# Fitting an antibody to an acidic face of the hnRNP L RRM domain

How do you grip a surface crowded with carboxylates? This site, on an RRM domain of human heterogeneous nuclear ribonucleoprotein L, centred on an acidic helix flanked by loops bearing prolines and a few basic residues. Covering charged groups strips away their water, so a binder has to offer compensating partners.

Target sequence: RIQHPSNVLHFFNAPLEVTEENFFEICDELGVKRPSSVKVFSGKSERSSSGLLEWESKSDALETLGFLNHYQMKNPNGPYPYTLKLCFS

Starting antibody Fv: VH: EVQLLESGGGLVQPGGSLRLSCAASGFTFSSYAMSWVRQAPGKGLEWVSSINDGGDRTYYADSVKGRFTISRDNSKNTLYLQMNSLRAEDTAVYYCARGLLGEIVIGSSSFVWGQGTTVTVSS VL: QAVLTQPASLSASPGASASLTCTLRSGIDVSRYSIYWYQQKPGSPPQYLLRYYNDSDKQQGSGVPSRFSGSKDASANAGILLISGLQSEDEADYYCMIKHGARSVFGGGTKLTVL

In silico complex, binder last:
């Protein structure tokens, strides 16, 4: 389904221990603005985490979606990376 | 046991070149970002350059950009720093370090530094 | 316009506490950065001590005694390394670091003397 742009992205398939600083560092690495707010949902899954990322504008969120979707979140203590999925909330 | 061993330092004239190497062991080298950090005599720590685990993203301090090139060979567990157009102010101990680049390393417990290799740029 | 500012020196007595500050440049908000701390003794490479982002997101370095802890002073825009129960072996240089714009930036270091 087509989702309308907003200033909030929903993220899925992140590591269970993901933190807001992890998202800040990824955004810095990719040269996009850090989210102004990160909310990680707890207790939803035993395998991965989901949550919300918010920017001050729709254009910042849209730019980040284009760069951050499919980002490979690596875990050197485990065999498989997590492929981050993003969509508008 | 995680170990980082730097080599390739020495005395060189201004304008010269050196290539530093850092041999890694005791961990899965290809899974970690790596960095070079230097310390001039009697001075503090200065970050020089970082490279991600795959080697496709590199970052440099402004003081060395265009003159230094960081690289890695994951098949040999070795990190490199090619230093060209050396200047007196590049004189320092150069440390190889694991864990300074901001890539997600969930579950990582520590940063590891080598013993350093000394570069002296003097005429 | 240094990104991180540390006092050049600090003295404290054995058994006391030392509070080492790492002040971020105006325009760089301490609440949005992890502050990394390193200890360096003469003739040795630096050693990682700890990282502090907030009370829920922090890391003690392997083998680092619990008397070393991190915090932040938001009103001063600063990271804090607290060393309690000072021992003579804590005499060293201490560096803070942040990851800023995909770069690592170190402070100038503080020489801690234990008298």
């Amino acid at each position: 389904r087509i989702q309308h742009p907003s200033n909030v992205l929903h993220f899925f398939n992140a590591p269970l221990e993901v933190t807001e600083e992890n998202f800040f560092e990824i955004c810095d690495e990719l040269g996009v603005k850090r989210p102004s707010s990160v909310k990680v949902f707890s207790g939803k899954s035993e395998r991965s985490s989901s949550g919300l990322l918010e920017w001050e504008s729709k254009s910042d969120a849209l730019e980040t979606l284009g760069f951050l979707n499919h980002y490979q979140m690596k875990n050197p203590n485990g065999p498989y990376p997590y492929t981050l999925k993003l969509c508008f909330s | 046991e995680v170990q980082l061993l730097e080599s390739g330092g020495g005395l060189v004239q201004p304008g010269g070149s050196l290539r530093l190497s850092c041999a890694a062991s005791g961990f899965t080298f290809s899974s970690y970002a790596m960095s070079w950090v230097r310390q001039a005599p009697g001075k503090g720590l200065e970050w020089v350059s970082s490279i991600n685990d795959g080697g496709d993203r590199t970052y440099y301090a402004d003081s060395v950009k265009g003159r230094f090139t960081i690289s890695r060979d994951n098949s040999k567990n070795t990190l490199y720093l090619q230093m060209n157009s050396l200047r007196a102010e590049d004189t320092a101990v150069y440390y190889c370090a694991r864990g300074l680049l901001g890539e997600i390393v969930i579950g990582s417990s520590s940063f590891v530094w080598g013993q350093g290799t000394t570069v002296t740029v003097s005429s | 316009q240094a990104v991180l500012t540390q006092p050049a020196s600090l003295s404290a007595s054995p058994g006391a506490s030392a509070s080492l500050t790492c002040t971020l440049r105006s325009g760089i908000d301490v609440s949005r950065y992890s502050i990394y701390w390193y200890q360096q003794k003469p003739g040795s490479p630096p050693q990682y001590l700890l990282r502090y982002y907030n009370d829920s997101d922090k890391q003690q370095g392997s083998g680092v005694p619990s008397r070393f802890s991190g915090s932040k002073d938001a009103s001063a825009n600063a990271g804090i390394l607290l060393i309690s129960g000072l021992q003579s072996e804590d005499e060293a240089d201490y560096y803070c670091m942040i990851k800023h714009g995909a770069r690592s930036v170190f402070g100038g270091g503080t020489k801690l003397t234990v008298l």

The structures and effects on binding were all computed, so treat them as plausible estimates rather than measurements. Numbering runs sequentially along each chain. Antibody residues are always labelled heavy or light, and all others belong to the target.

## Variant 1: heavy Leu101Ile and heavy Ile106Gly

In CDR-H3, heavy Leu101 had no stable target contact, while heavy Ile106 rested against Pro15 and Glu17. Predicted binding improved, and this became the running best.

The glycine only grazed Glu17 and Asn22, but neighbouring heavy Val105 gained packing against Pro15, Val18 and Asn22. Removing bulk may have let the loop settle, although neither mutation was tested alone.

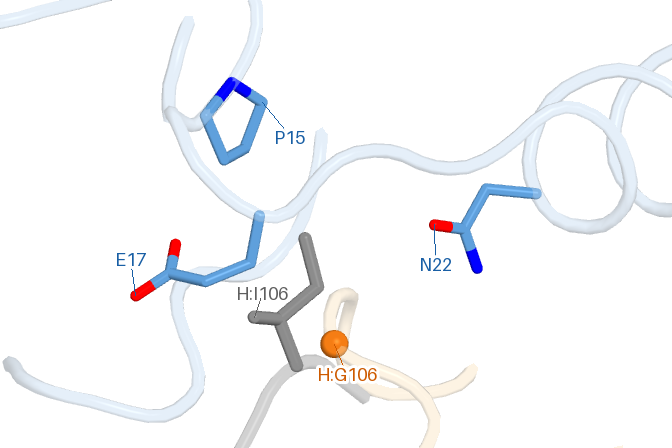
Heavy Ile106Gly near Pro15, Glu17 and Asn22, with the old side chain gray, the new residue orange and the target's residues blue. Throughout, dashed lines are the polar contacts of just the one model drawn; only those that persist from model to model count as bonds in the text.

## Variant 2: heavy Ser31Asp and heavy Gly102Thr

Heavy Ser31 in CDR-H1 brushed Lys74, and heavy Gly102 in CDR-H3 brushed Glu29. The pair reduced predicted binding and was dropped.

The threonine hydrogen-bonded to Glu29, while the aspartate hardly reached Lys74. Losing the salt bridge between light Lys99 and Glu25 may have outweighed the new bond.

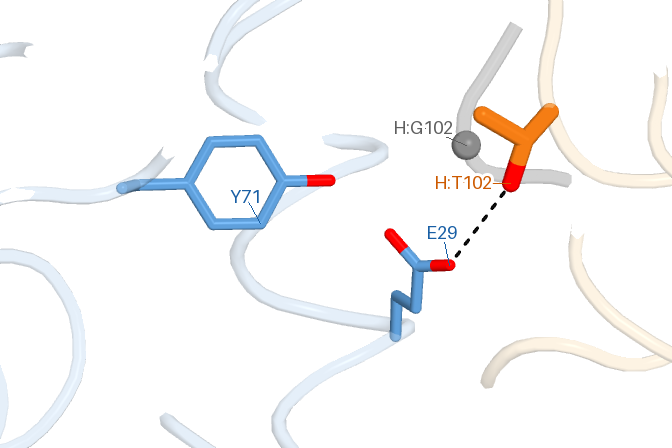
Heavy Gly102Thr beside target Glu29 and Tyr71.

## Variant 3: light Arg51His

Light Arg51, a framework residue, formed a salt bridge with Glu21. With histidine, predicted binding fell, so arginine stayed.

Histidine made no lasting contact, probably because it is shorter and mostly uncharged.

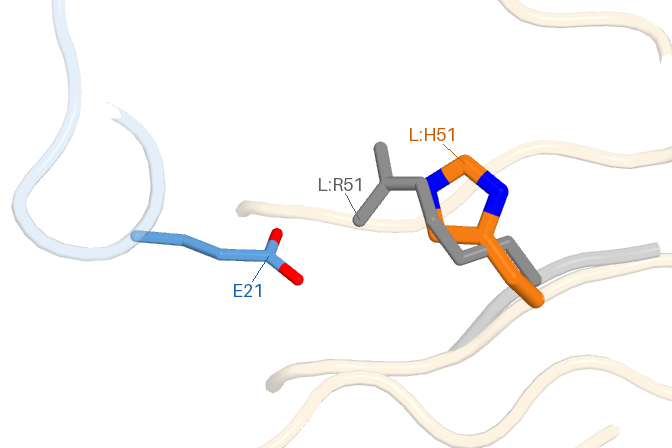
Light Arg51His with target Glu21.

## Variant 4: light Ala102Leu

Light Ala102 in CDR-L3 lightly touched Asp28 and Glu29. Predicted binding was reduced, and alanine was retained.

Leucine packed against both acids, but the bridge from light Arg51 to Glu21 disappeared. Covering carboxylates with hydrocarbon may also have cost more than the packing returned.

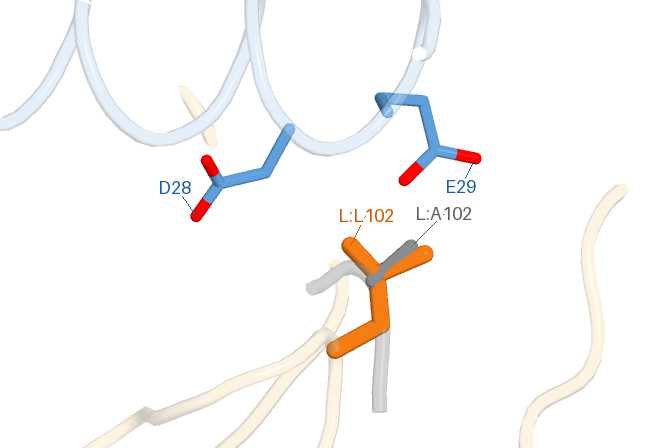
Light Ala102Leu beside target Asp28 and Glu29.

## Variant 5: light Asn54Ser and light Ala102Gly

Light Asn54 in CDR-L2 had no regular partner, and light Ala102 skimmed Asp28 and Glu29. This variant was discarded for reduced predicted binding.

Glycine kept only a faint contact with Asp28, and heavy Val105 left Asn22. Extra loop flexibility was a possible cause, but the mutations' effects could not be separated.

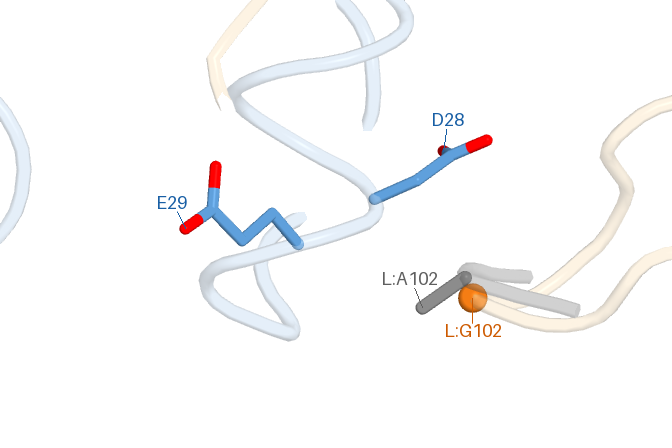
Light Ala102Gly with target Asp28 and Glu29.

## Variant 6: heavy Gly102Tyr and light Ala102Gly

Both original residues grazed Glu29, and the alanine also grazed Asp28. Predicted binding dropped sharply, leaving the running best in place.

Tyrosine lay against Glu25 and Glu29 and bonded to the Glu29 backbone, while heavy Tyr59 lost its own bond to that backbone. The new ring may have displaced a better interaction.

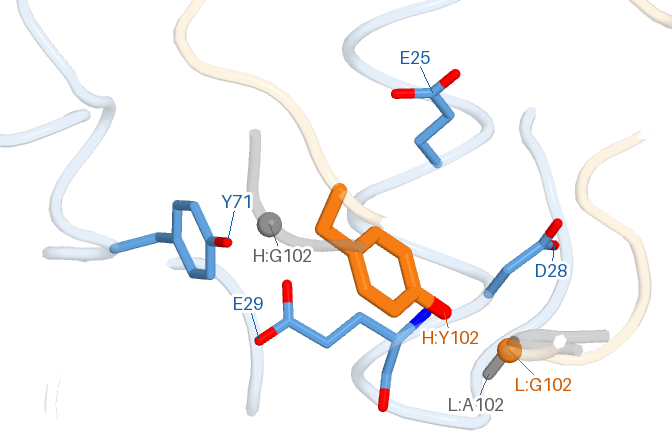
Heavy Gly102Tyr and light Ala102Gly around target Glu25, Asp28 and Glu29.

## Variant 7: heavy Glu103Tyr and heavy Val105Tyr

In CDR-H3, heavy Glu103 just reached Lys74, while heavy Val105 nestled among Pro15, Val18, Asn22 and Met73. Predicted binding was essentially unchanged, and neither mutation was kept.

Heavy Tyr103 covered Asn22, Ile26 and Met73. Heavy Tyr105 met Pro15, Asn75 and Tyr82 and made a backbone hydrogen bond with Lys74. The loop apparently exchanged one adequate arrangement for another.

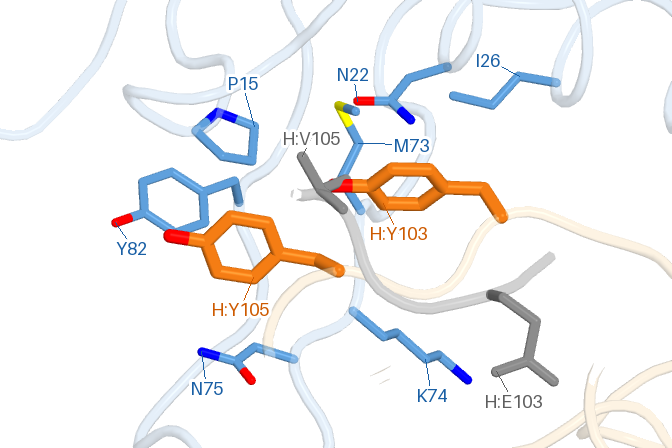
Heavy Glu103Tyr and heavy Val105Tyr among target Pro15, Asn22, Ile26, Met73 and Tyr82.

## Variant 8: heavy Tyr59Lys and light Ala102Lys

Heavy Tyr59 in CDR-H2 hydrogen-bonded to the Glu29 backbone, and light Ala102 sat at the edge of Asp28 and Glu29. The lysines greatly reduced predicted binding and were rejected.

Light Lys102 packed against Glu29 and bonded to its backbone, but heavy Lys59 found no steady partner. Neither formed a salt bridge, so the added charge probably did little to repay the lost tyrosine.

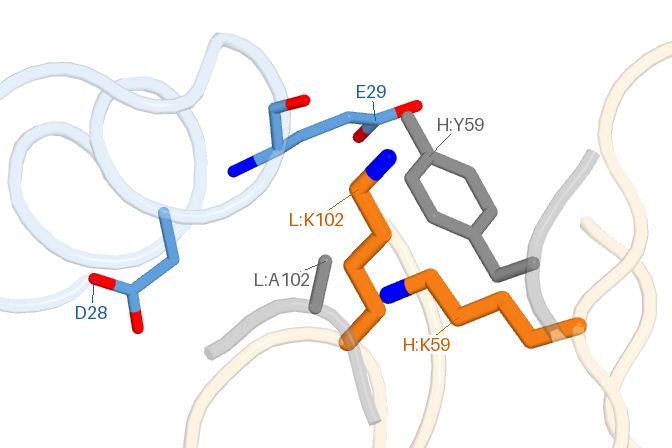
Heavy Tyr59Lys and light Ala102Lys with target Asp28 and Glu29.

## Variant 9: light His100Gln and light Ala102His

These CDR-L3 residues both made glancing contact with Asp28, the alanine with Glu29 too. A large reduction in predicted binding ruled the pair out.

Light His102 bonded to the Glu29 backbone as heavy Tyr59 let go of it. Light Tyr53 also lost its hydrogen bond to Glu20, and light Lys99 its bridge to Glu25, which together plausibly explained the drop.

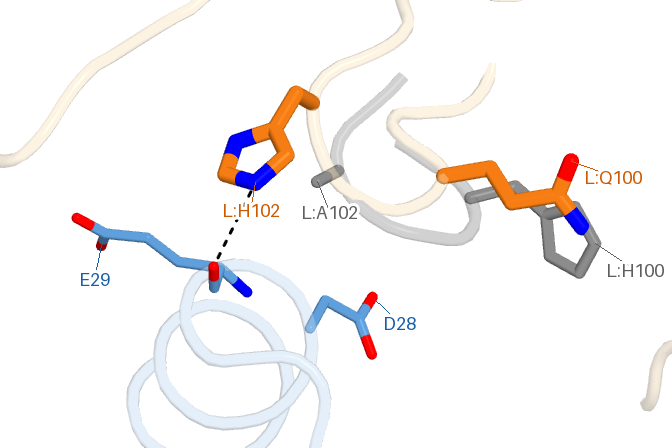
Light His100Gln and light Ala102His near target Asp28 and Glu29.

## Variant 10: heavy Val105Tyr and light Tyr33His

Heavy Val105 contacted Pro15, Val18, Asn22 and Met73, while light Tyr33 in CDR-L1 leaned on Arg34. Predicted binding stayed about level, so the running best stood.

Histidine preserved the Arg34 contact. The new tyrosine spread over Pro15, Glu17, Asn75, Pro76 and Tyr82 and hydrogen-bonded to Glu17 and Asn77. The contacts did not explain why this brought no benefit.

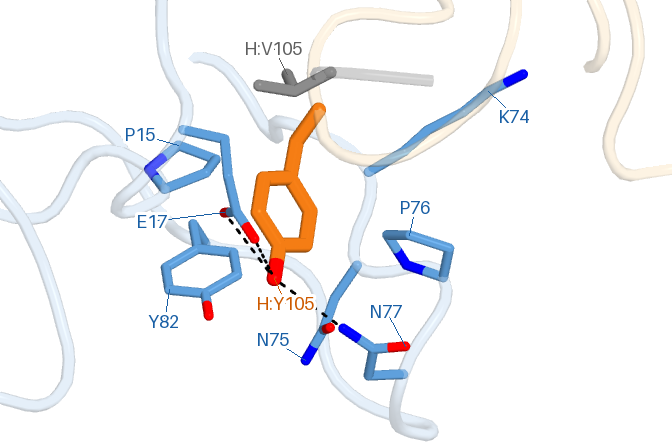
Heavy Val105Tyr among target Pro15, Glu17, Pro76, Asn77 and Tyr82.

## Variant 11: light Asp57Arg

Light Asp57 in CDR-L2 lay close to the similarly charged Glu21. Reversing its charge improved predicted binding, and the mutation joined the running best.

Arginine packed against Thr19 without forming a salt bridge. The likeliest benefit was relief of repulsion beside the acidic helix.

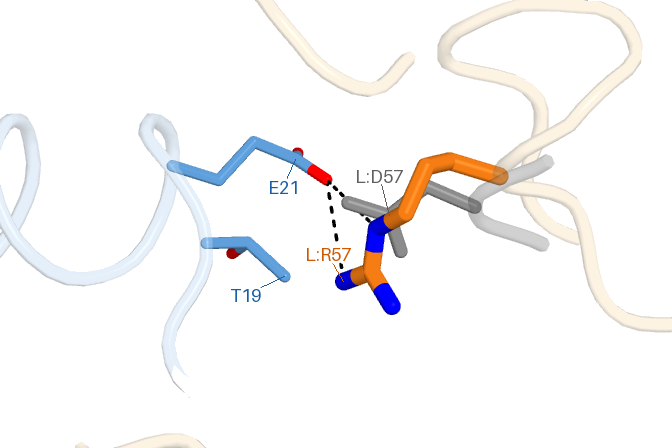
Light Asp57Arg with target Thr19 and Glu21.

## Variant 12: heavy Glu103Asp

Heavy Glu103 now sat near another carboxylate, Glu25. Shortening it left predicted binding about the same, and glutamate stayed.

Aspartate touched Pro76 and made a backbone hydrogen bond to Asn22. Heavy Ile104 moved onto Pro15 and Glu17 while heavy Val105 left Pro15 and Val18, suggesting that gains and losses cancelled.

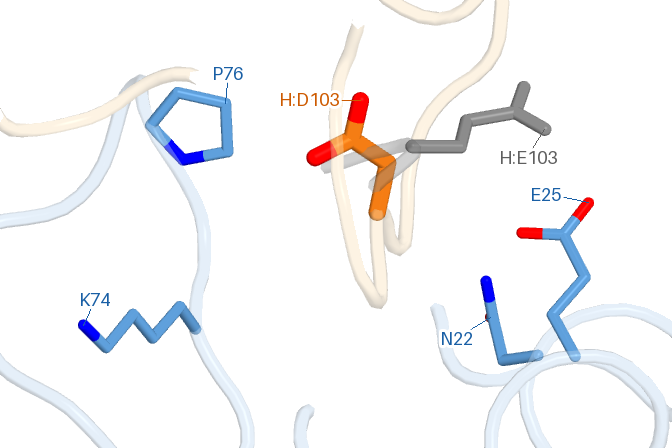
Heavy Glu103Asp near target Asn22, Glu25 and Pro76.

## Variant 13: heavy Ser31Asp and heavy Gly107Thr

Heavy Ser31 still brushed Lys74, and heavy Gly107 in CDR-H3 had no consistent contact. Predicted binding improved slightly, and both mutations were carried forward.

Aspartate formed a salt bridge with Lys74, threonine packed against Pro76, and heavy Ile104 gained contact with Lys74. Either mutation could have helped. The same aspartate made no bridge in variant 2, so its role seemed to depend on its surroundings.

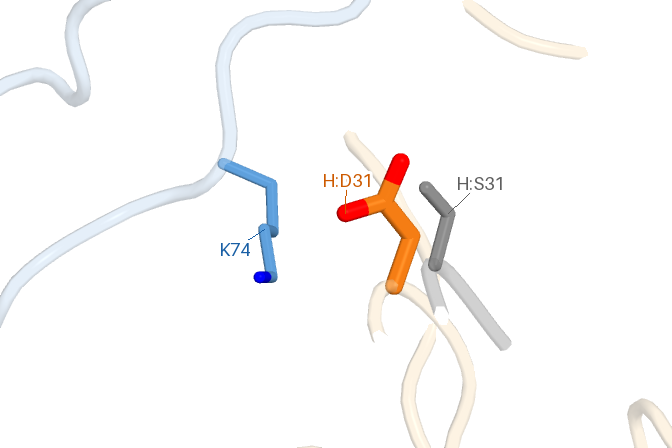
Heavy Ser31Asp beside target Lys74.

## Variant 14: heavy Ile104Leu

Heavy Ile104 in CDR-H3 lay across Lys74 and Pro76. Its isomer reduced predicted binding and was set aside.

Leucine held only Lys74, and the heavy Asp31 salt bridge broke, although light Arg57 gained one with Glu21. Isoleucine's branching near the backbone may have suited this loop better.

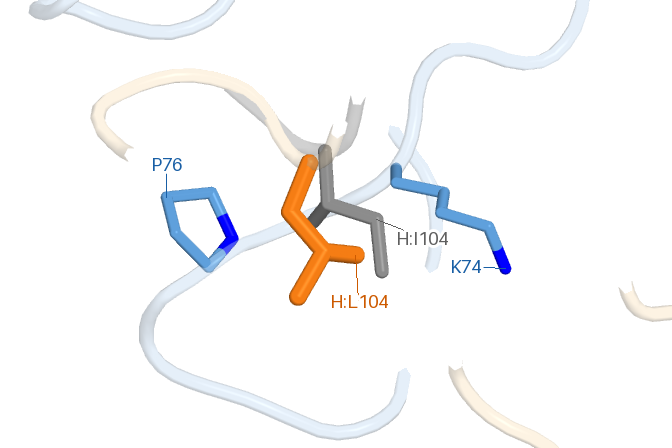
Heavy Ile104Leu with target Lys74 and Pro76.

## Variant 15: heavy Leu100Asp

Heavy Leu100 in CDR-H3 made no persistent target contact. Predicted binding declined with aspartate, so leucine remained.

Aspartate made none either, yet the heavy Asp31 bridge to Lys74 and the heavy Glu103 backbone bond to Glu25 vanished. The effect was presumably indirect, through loop shape or added negative charge.

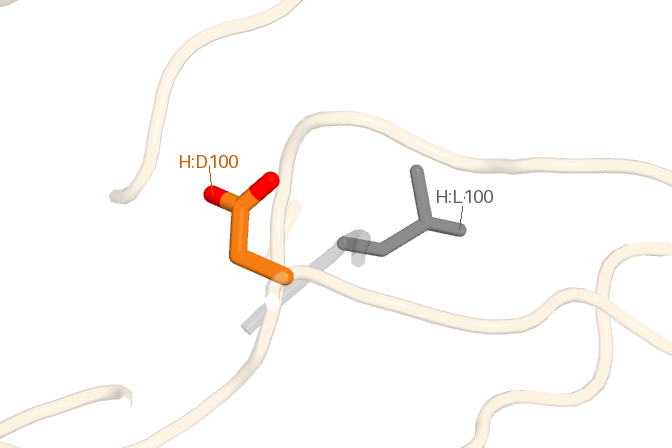
Heavy Leu100Asp, with the old binder overlaid on the new pose and no target residue close enough to draw.

## Variant 16: light Arg32Tyr and light Gly101Arg

Light Arg32 in CDR-L1 packed against Phe24 and hydrogen-bonded to Arg34 and the Pro35 backbone. Light Gly101 in CDR-L3 bonded through its backbone to Asp28. Predicted binding was much reduced, and neither mutation survived.

The replacements preserved those contacts except the Pro35 bond. Heavy Asp31 also lost its bridge and heavy Thr107 left Pro76, suggesting a wider shift that either mutation could have caused.

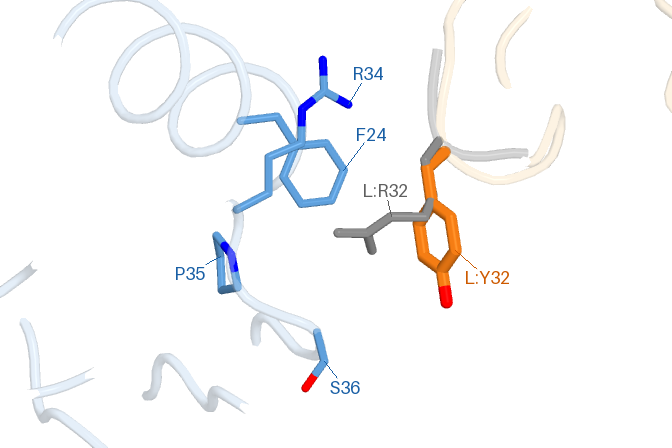
Light Arg32Tyr beside target Phe24, Arg34 and Pro35.

## Variant 17: heavy Gly102Tyr and light Ala102Gly

In this running best, heavy Gly102 grazed Glu25, and light Ala102 grazed Asp28 and Glu29. The pair lowered predicted binding and was not adopted.

Tyrosine bonded to Asn22 and packed against Glu25, but heavy Glu103 lost its backbone bond to Glu25. As in variant 6, the ring may have gained contacts at a neighbour's expense.

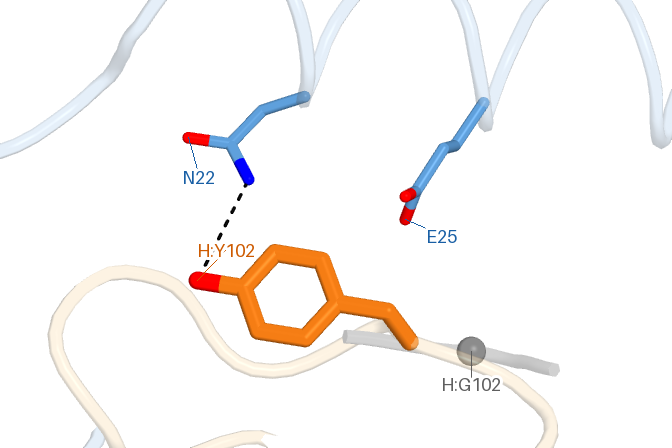
Heavy Gly102Tyr with target Asn22 and Glu25.

## Variant 18: heavy Glu103Asp

Heavy Glu103 by now made a backbone hydrogen bond to Glu25 despite their like charges. This time aspartate reduced predicted binding, and glutamate was kept.

Aspartate packed against Ile26 and Tyr71 and bonded to the latter, but approached the charge of Glu29. Heavy Asp31, heavy Asp53 and heavy Ile104 all lost interactions with Lys74. There was probably more to disrupt here than in variant 12.

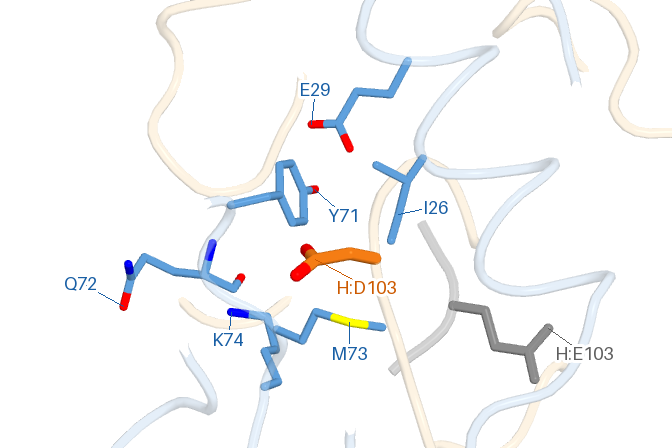
Heavy Glu103Asp near target Ile26, Glu29, Tyr71 and Lys74, with the old binder overlaid on the new pose.

## The final design and what the predictions favor

Variant 13 was the overall best, with predicted binding greatly improved over the start. It carried heavy Ser31Asp, heavy Leu101Ile, heavy Ile106Gly, heavy Gly107Thr and light Asp57Arg.

Final sequence: VH: EVQLLESGGGLVQPGGSLRLSCAASGFTFSDYAMSWVRQAPGKGLEWVSSINDGGDRTYYADSVKGRFTISRDNSKNTLYLQMNSLRAEDTAVYYCARGLIGEIVGTSSSFVWGQGTTVTVSS VL: QAVLTQPASLSASPGASASLTCTLRSGIDVSRYSIYWYQQKPGSPPQYLLRYYNDSRKQQGSGVPSRFSGSKDASANAGILLISGLQSEDEADYYCMIKHGARSVFGGGTKLTVL

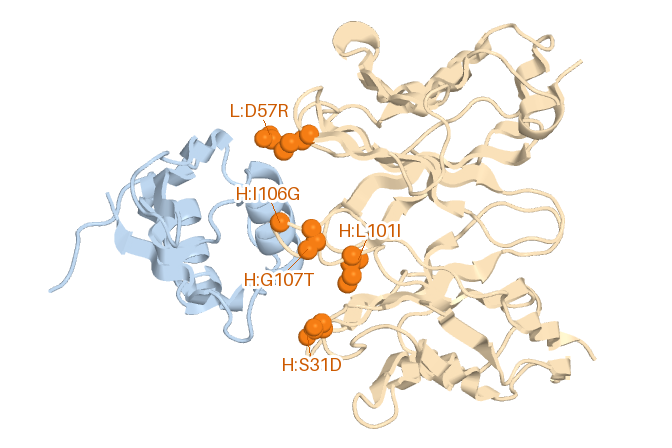
The final complex, with the target pale blue, the binder pale orange and side chains that differ from the start as orange spheres.

The predictions favored matching charge locally: light Arg57 near Thr19 and Glu21, light Lys99 against Glu25, and heavy Asp31 and heavy Asp53 around Lys74. Arginine was also preferred to histidine at light 51. Along the helix, hydrogen bonds came from light Tyr53 to Glu20, light Ser34 to Glu21, light Gly101 to Asp28 and heavy Tyr59 to Glu29. Light Arg32 held Phe24, Arg34 and Pro35.

In CDR-H3, compact branched residues supplied the packing, with heavy Val105 by Pro15 and heavy Ile104 and heavy Thr107 on Pro76. Tyrosine at heavy 105 was tolerated in paired mutations without a net gain.

The predictions also favored keeping heavy Leu100, heavy Gly102 and light Ala102, although that glycine was only ever changed alongside another residue. They argued against crowding Asp28 and Glu29, adding charge that has no complementary neighbour, and buying new contacts at the cost of established ones.